An aspartate, carrying its negative charge right beside a cluster of aromatic rings, was the most distinctive residue of the site on the target, alpha-hemoglobin-stabilizing protein. The binder was a nanobody, and residues are numbered sequentially along each chain, not by an antibody scheme.

Target sequence: MSTFGLAQRDNQSLKSVAETYTAPLDLKMALIQTNKDLISKGIKEFNILLNQQVFSDPAISEEAMVTVVNDWVSFYINYYKKQMSGEQQEQDKALQEFRQELETLSASFLDKYRNFLKSS

Starting nanobody: QVQLQESGGGLVQPGGSLRLSCAASGFTFSDFSMYWVRQAPEKGLEWVSTISNDGSKTYYKDSVKGRFTVSRDNAKNTLYLQMNSLKPEDAAQYYCARFRPFPGAGSYRGQGTQVTVSS

Co-folded model of the target and the binder:
């Protein structure tokens, strides 16, 4: 019973090995999930922000709204990037996914805004 | 504390010029697109102009295009509106404003500056 005996013979060492072996992986996965939770929050906030744009006075031009929305995307990317943790490669993946989602929401909003301007 | 302070309004004759300024503090000015709106008595707010965060793109309501020029100096945290060939319909309280960056945050505008156009 070498595996079981190893665990019993050096219980503190086996706990330390198990904690070390799983702790770095568990920490890595926890930081990845934390970054996913951050971008999920950011996506929700951005979508609410877009939906709160009341189509009323002042009604800015479509081109001006594109600029505003792109500035918002850049602002959200930088704001949530500063809160991310973990390895840079994993942060970059989360930010790429975040940007893609924000750009999708932006395109949908700008379509609705364009239609609003036509019916005004 | 976000603050916007408009200045430079006054009384001018038709065809005259004014330069409005908006001093910004309490936020990173260079991160934000800015815009000018105006309000005449008993009317709603009317969009006038927008400028991108780095000043590279400018947009105007059709009725002011060619007469008004929006600009910014990010080193001085200041937004400008050069108004030329002023008409009676341009008379209004002019406000500079920052687009809100998050849900629930109030849109921010200053107290405004009055532009009066009369002969």
């Amino acid at each position: 019973m070498s595996t079981f005996g190893l665990a019993q013979r050096d219980n503190q060492s086996l706990k330390s090995v198990a904690e070390t072996y799983t702790a770095p992986l568990d920490l890595k996965m926890a930081l990845i999930q934390t970054n996913k939770d951050l971008i999920s929050k950011g996506i929700k906030e951005f979508n609410i922000l877009l939906n709160q744009q009341v189509f009323s006075d002042p009604a800015i031009s479509e081109e001006a709204m594109v600029t505003v929305v792109n500035d918002w995307v850049s602002f959200y990317i930088n704001y949530y990037k500063k809160q991310m943790s973990g390895e840079q490669q994993e942060q970059d993946k989360a930010l790429q996914e975040f940007r893609q989602e924000l750009e999708t929401l932006s395109a949908s909003f700008l379509d609705k805004y364009r239609n609003f301007l036509k019916s005004s | 504390q976000v603050q916007l302070q408009e200045s430079g309004g006054g009384l001018v004759q038709p065809g005259g010029s004014l330069r409005l300024s908006c001093a910004a503090s309490g936020f990173t000015f260079s991160d934000f697109s800015m815009y000018w709106v105006r309000q005449a008595p008993e009317k709603g707010l009317e969009w006038v102009s927008t400028i991108s965060n780095d000043g590279s793109k400018t947009y105007y309501k059709d009725s002011v295009k060619g007469r008004f020029t929006v600009s910014r100096d990010n080193a001085k945290n200041t937004l400008y509106l050069q108004m030329n060939s002023l008409k009676p319909e341009d008379a209004a309280q002019y406000y500079c404003a920052r687009f809100r960056p998050f849900p629930g945050a109030g849109s921010y505008r200053g107290q405004g500056t009055q532009v009066t156009v009369s002969s």

All structures and binding changes described here were predicted by computer, and none was measured at the bench.

In the starting complex, that aspartate, Asp71, met the nanobody's Ser33 in CDR1 and Asn53 in CDR2. The CDR3 stretch from Phe99 to Pro103 covered a largely hydrophobic helical surface that included the target's Leu49, Trp72, Phe75, Tyr76 and Tyr79. Tyr59 in CDR2 lay along the target's Glu63, Ala64 and Thr67, while framework residues Val37 and Trp47 rested against the target loop around Pro58. Each design was built on the running best and compared with it.

The first design, p.Asn53Arg in CDR2, was predicted to improve binding and became the running best. Asparagine had rested against the target's Asp71 and shared a backbone hydrogen bond with it. Arginine kept both interactions and added a salt bridge, while the nanobody's Trp47 gained contact with the target's Ala64. A long, positively charged side chain plausibly suited this acidic spot.

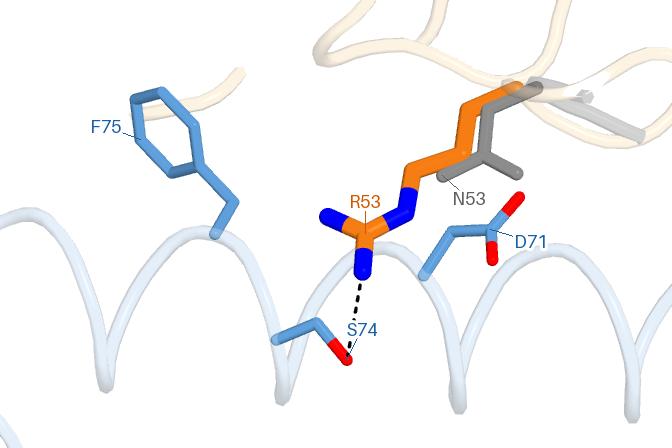
The p.Asn53Arg change beside Asp71, Ser74 and Phe75, with the old side chain in gray, the new one in orange and target residues in blue. Dashes in these pictures mark polar contacts in a single prediction; the description keeps to bonds found in a majority of the models.

With p.Ser52Thr, next door in CDR2, the modelled interaction got weaker. Serine had only grazed the target's Thr67 and Asp71. Threonine settled against Thr67, but the nanobody's Arg53 lost its backbone hydrogen bond to Asp71. The extra methyl group may have nudged the loop, gaining one contact at the expense of a more useful one. Serine stayed.

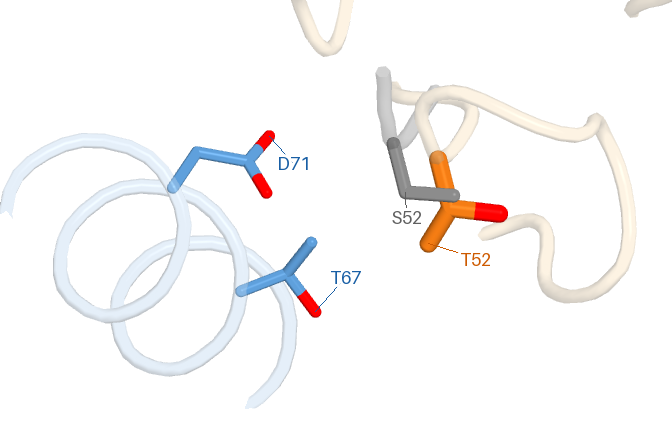
The p.Ser52Thr change with the target's Thr67 and Asp71.

In CDR3, p.Pro101Gly was expected to reduce affinity and was set aside. Proline had leaned on the ring of the target's Phe75 and made a backbone hydrogen bond to Tyr76. Glycine preserved the bond but had no side chain to cover the ring, which probably accounted for the decline. The nanobody's Trp47 also lost touch with the target's Ala64.

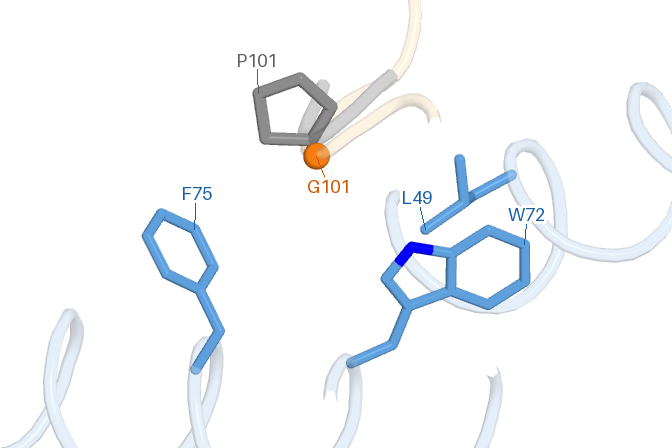
The p.Pro101Gly change near the target's Leu49, Trp72 and Phe75.

At the same position, p.Pro101Leu strengthened the modelled interaction and was carried forward alongside Arg53. Like proline, leucine touched the target's Phe75 and kept the backbone bond to Tyr76. Elsewhere, the nanobody's Trp47 and Phe99 lost contact with the target's Ala64 and Trp72, respectively. The contacts alone did not explain the gain, though the order of glycine, proline and leucine suggested that more hydrophobic bulk helped here.

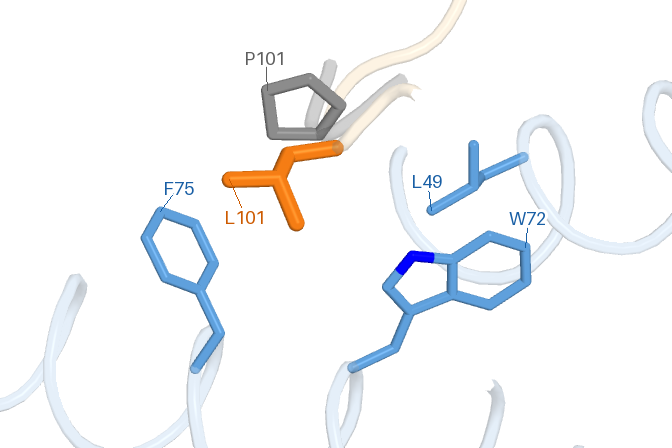
The p.Pro101Leu change near the target's Leu49, Trp72 and Phe75.

Back in CDR2, p.Arg53Lys left predicted binding about the same, so arginine remained. Lysine still lay against the target's Asp71 but did not form the salt bridge. That particular pairing therefore seemed dispensable, and the length and positive charge shared by the two side chains may have mattered more.

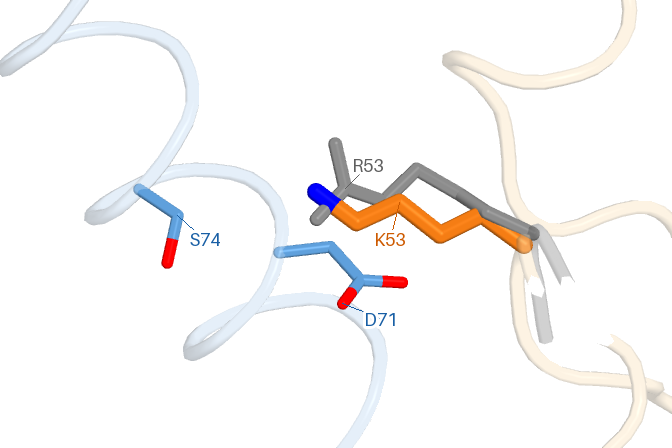
The p.Arg53Lys change beside the target's Asp71 and Ser74.

The CDR3 change p.Ser107Leu was predicted to impair binding severely and was dropped. Serine had made only glancing contact with the target's Asp57, and with leucine the nanobody could not be placed reliably on the target. A bulky nonpolar group might have fitted poorly near that acid or disturbed the shape of CDR3, but there was no trustworthy structure to settle the question.

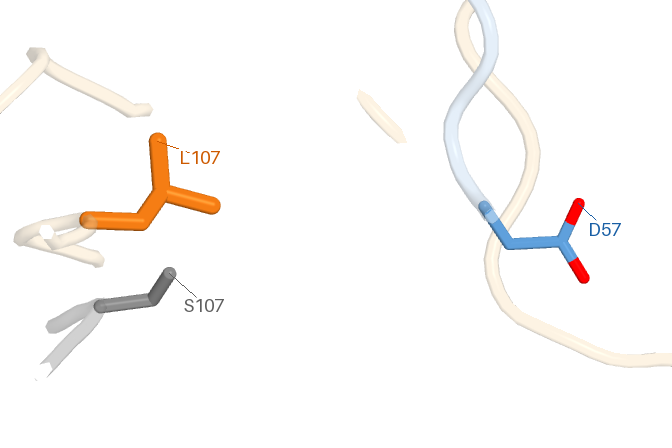
The p.Ser107Leu change with the target's Asp57.

For p.Arg100Met, also in CDR3, the expected affinity fell sharply. Arginine had pressed against the target's Leu49 and made a backbone hydrogen bond to Trp72. The methionine design gave no dependable binding arrangement. Methionine can imitate arginine's nonpolar stem but not its charged tip, so the tip may have contributed in a way those contacts did not reveal. Arg100 was retained.

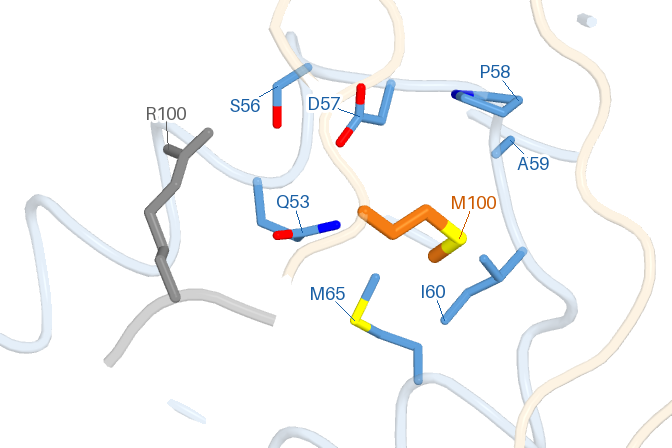
The p.Arg100Met variant laid onto the earlier design's pose, with the target's Gln53, Ser56 to Ile60, and Met65.

Introducing p.Arg53Ser weakened the modelled interaction, leaving the running best in place. Serine made a backbone hydrogen bond to the target's Asp71 but gave up arginine's close packing and salt bridge there. Since lysine had managed without the bridge, the loss of reach, packing or overall charge was the likelier cause.

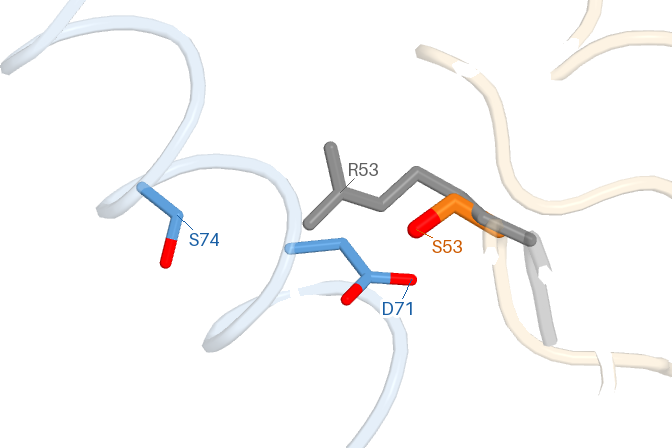
The p.Arg53Ser change beside the target's Asp71 and Ser74.

Further along CDR2, p.Tyr59Met was expected to reduce affinity greatly and was not kept. Methionine covered the same target residues as tyrosine, Glu63, Ala64 and Thr67, but lost the hydrogen bond to Thr67. Meanwhile, the nanobody's Ser33 gained a backbone bond to the target's Asp71, and its Phe99 regained the target's Trp72. One possible reading was that a long, flexible chain sat poorly against the polar threonine without a hydrogen bond to hold it.

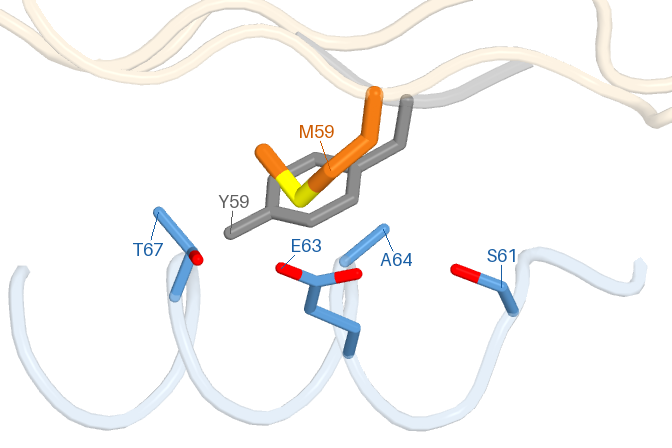
The p.Tyr59Met change among the target's Ser61, Glu63, Ala64 and Thr67.

The modelled interaction got much weaker with p.Phe102Val in CDR3. Phenylalanine had nestled among the target's Phe75, Tyr76 and Tyr79, whereas valine scarcely reached Leu49 and Tyr76. In the framework, Tyr35 replaced Leu45 against the target's Pro58. Valine was apparently too small to fill the aromatic cluster, despite being hydrophobic, and phenylalanine stayed.

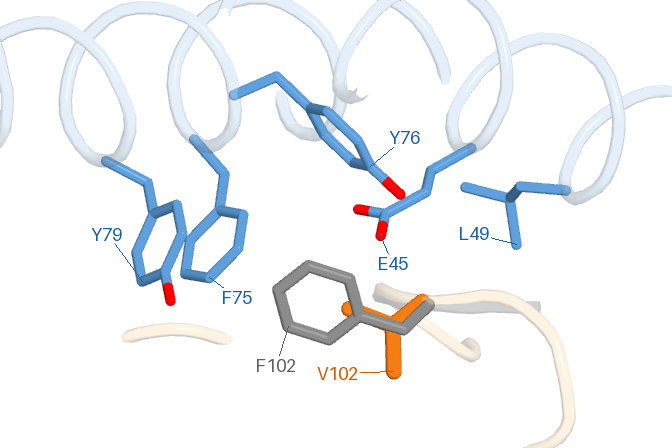
The p.Phe102Val change with the target's Glu45, Leu49, Phe75, Tyr76 and Tyr79.

One residue along, p.Pro103Met was predicted to impair binding markedly and was discarded. Proline had fitted against Glu45, Ile48 and Leu49 on a target helix. Methionine reached only Ile48, and the nanobody's Arg100 also came away from the target's Leu49. Proline's ring restricts the backbone, so it probably both matched this surface and held its neighbours in position.

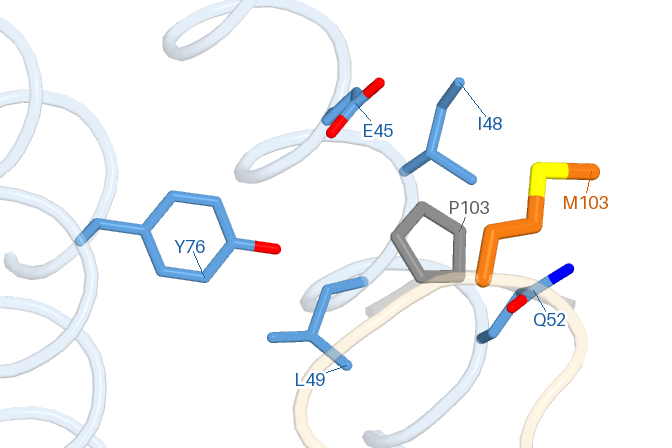
The p.Pro103Met change with the target's Glu45, Ile48, Leu49, Gln52 and Tyr76.

The design carrying p.Arg100Pro showed a large loss of predicted affinity and went no further. Where arginine had engaged the target's Leu49 and Trp72, proline yielded no credible complex. Proline lacks both the long charged side chain and a backbone amide hydrogen, and it could have bent the loop. Together with the methionine result, this pointed to a need for arginine's own features.

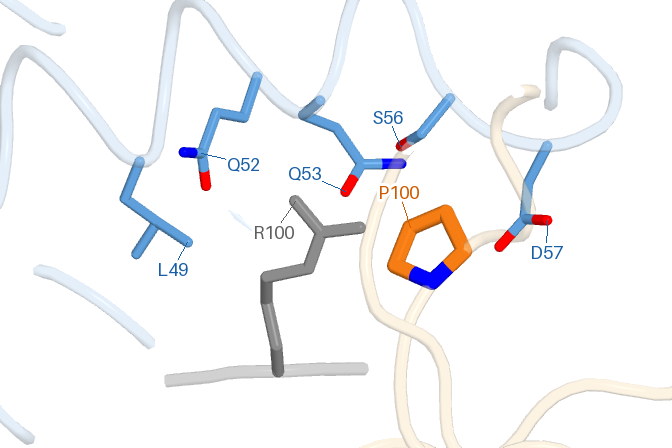
The p.Arg100Pro variant laid onto the earlier design's pose, with the target's Leu49, Gln52, Gln53, Ser56 and Asp57.

In CDR2, p.Tyr59Ile was expected to enhance affinity greatly, and it joined Arg53 and Leu101 in the running best. Isoleucine stayed against the target's Glu63 and Ala64 but let go of Thr67, so tyrosine's hydrogen bond was evidently not essential. The nanobody's Trp47 regained the target's Ala64, and its Arg53 now hydrogen-bonded to the target's Ser74 and lay against Phe75. A compact side chain branched at its beta carbon, unlike tyrosine or methionine, may have let the surrounding residues settle more snugly on the helix.

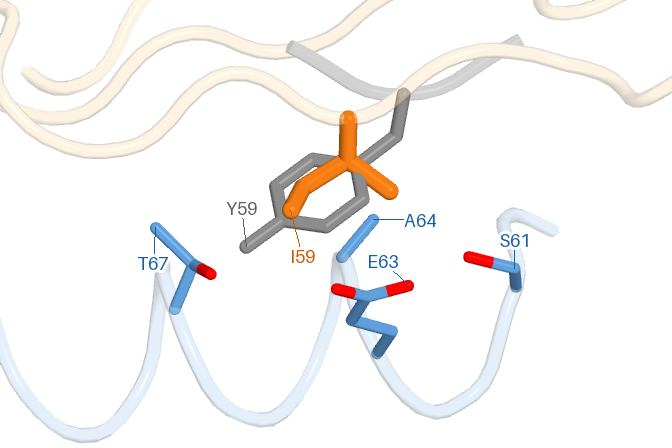
The p.Tyr59Ile change among the target's Ser61, Glu63, Ala64 and Thr67.

On that background, p.Ile59Thr made little difference to the modelled interaction, and isoleucine was kept. Threonine touched the same target residues, Glu63 and Ala64. It is more polar than isoleucine but also beta-branched, which supported the idea that shape counted for more than hydrophobicity at this position.

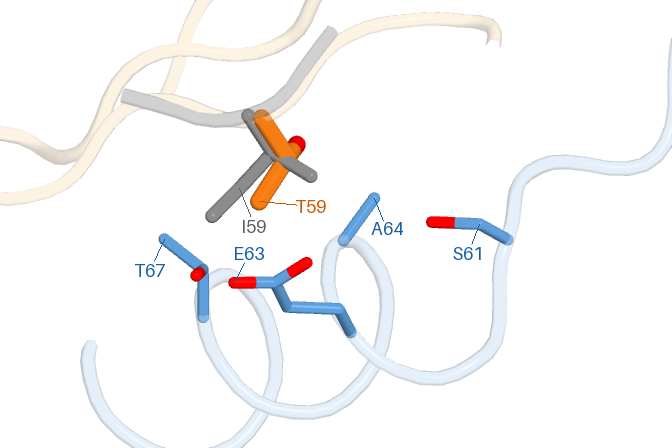
The p.Ile59Thr change among the target's Ser61, Glu63, Ala64 and Thr67.

Restoring a starting residue with p.Arg53Asn was predicted to impair binding substantially. Asparagine held on to the target's Asp71, backbone bond included, but lost Ser74 and Phe75. In CDR3, Arg100 and Pro103 parted from the target's Leu49, and Arg100 lost its backbone bond to the target's Trp72. New contacts from the nanobody's Phe32 to Phe75, and from its Phe99 and Leu101 to Trp72, did not compensate. Arginine stayed, its reach apparently helping to seat CDR3 as well.

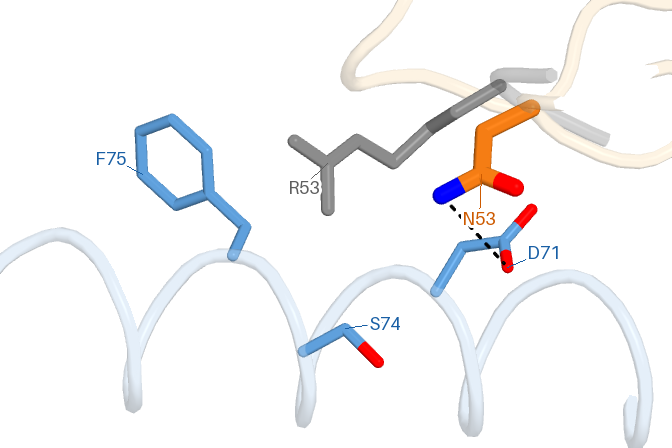
The p.Arg53Asn change beside the target's Asp71, Ser74 and Phe75.

With p.Phe102Trp in CDR3, the expected affinity was essentially unchanged, and the running best kept phenylalanine. Tryptophan preserved the contacts with the target's Phe75, Tyr76 and Tyr79 and extended to Glu45. The nanobody's Gly104 gained a backbone hydrogen bond to the target's Gln52, while its Pro103 lost the target's Leu49. Either aromatic side chain seemed to satisfy the cluster, with no net benefit from the larger one.

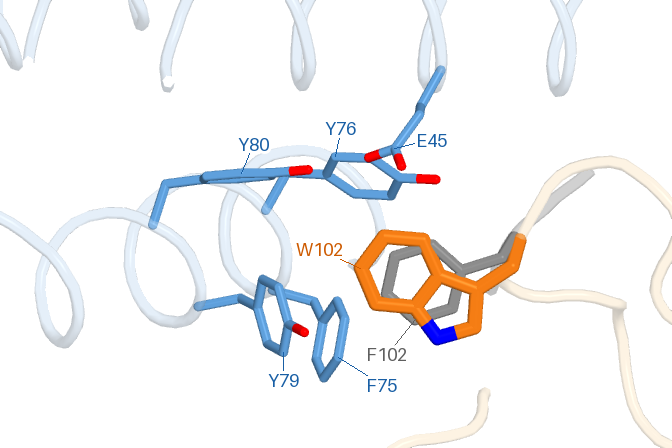
The p.Phe102Trp change with the target's Glu45, Phe75, Tyr76, Tyr79 and Tyr80.

The CDR2 change p.Arg53His made the modelled interaction far weaker and was not adopted. Histidine kept the packing and backbone bond at the target's Asp71 and even added a hydrogen bond there, but it no longer reached Ser74 or Phe75. Being shorter than arginine and mostly uncharged at neutral pH, it probably shared the limitations of asparagine and serine.

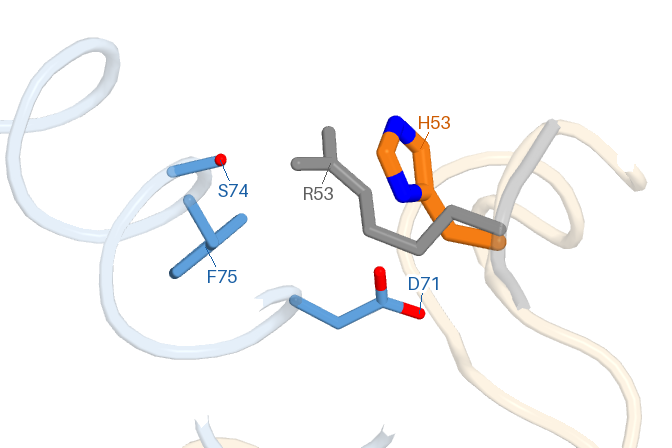
The p.Arg53His change beside the target's Asp71, Ser74 and Phe75.

The best design overall was p.Asn53Arg + p.Tyr59Ile + p.Pro101Leu, which was predicted to bind far more strongly than the starting nanobody, with a confidently modelled interface.

Final sequence: QVQLQESGGGLVQPGGSLRLSCAASGFTFSDFSMYWVRQAPEKGLEWVSTISRDGSKTIYKDSVKGRFTVSRDNAKNTLYLQMNSLKPEDAAQYYCARFRLFPGAGSYRGQGTQVTVSS

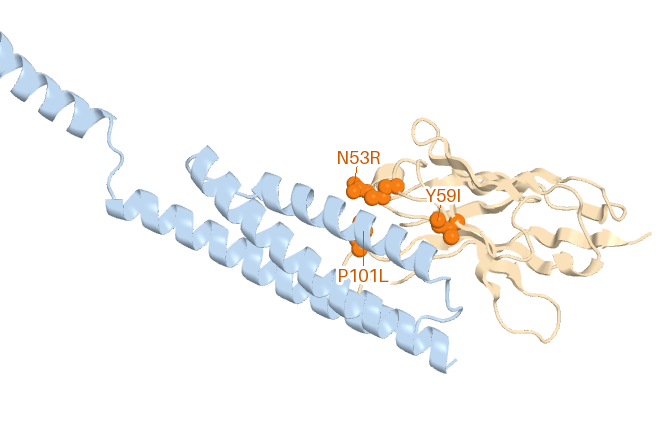
The whole final complex, with the target in pale blue, the nanobody in pale orange and the side chains that differ from the start as orange spheres.

For this target, the predictions favored a binder whose CDR3 closely covered the hydrophobic helical surface. That meant arginine at binder position 100 against the target's Leu49, leucine at 101 against Phe75, an aromatic ring at 102 among Phe75, Tyr76 and Tyr79, and proline at 103 against Glu45, Ile48 and Leu49. In CDR2, they favored a long, positive side chain at 53 beside the target's Asp71, with lysine matching arginine in the one background where it was tried. At binder position 59, they favored compact, beta-branched isoleucine or threonine over the target's Glu63 and Ala64. The nanobody's Val37, Leu45 and Trp47 surrounded the target's Pro58, and its Phe99 met the target's Ile60 and Val68, but these positions were never varied.

The binder changes that the predictions disfavored were shorter, neutral residues at 53, threonine at 52, methionine at 59, glycine at 101, valine at 102 and methionine at 103. Methionine or proline at 100 and leucine at 107 were also best avoided, as each left the nanobody with no reliably predicted place on the target.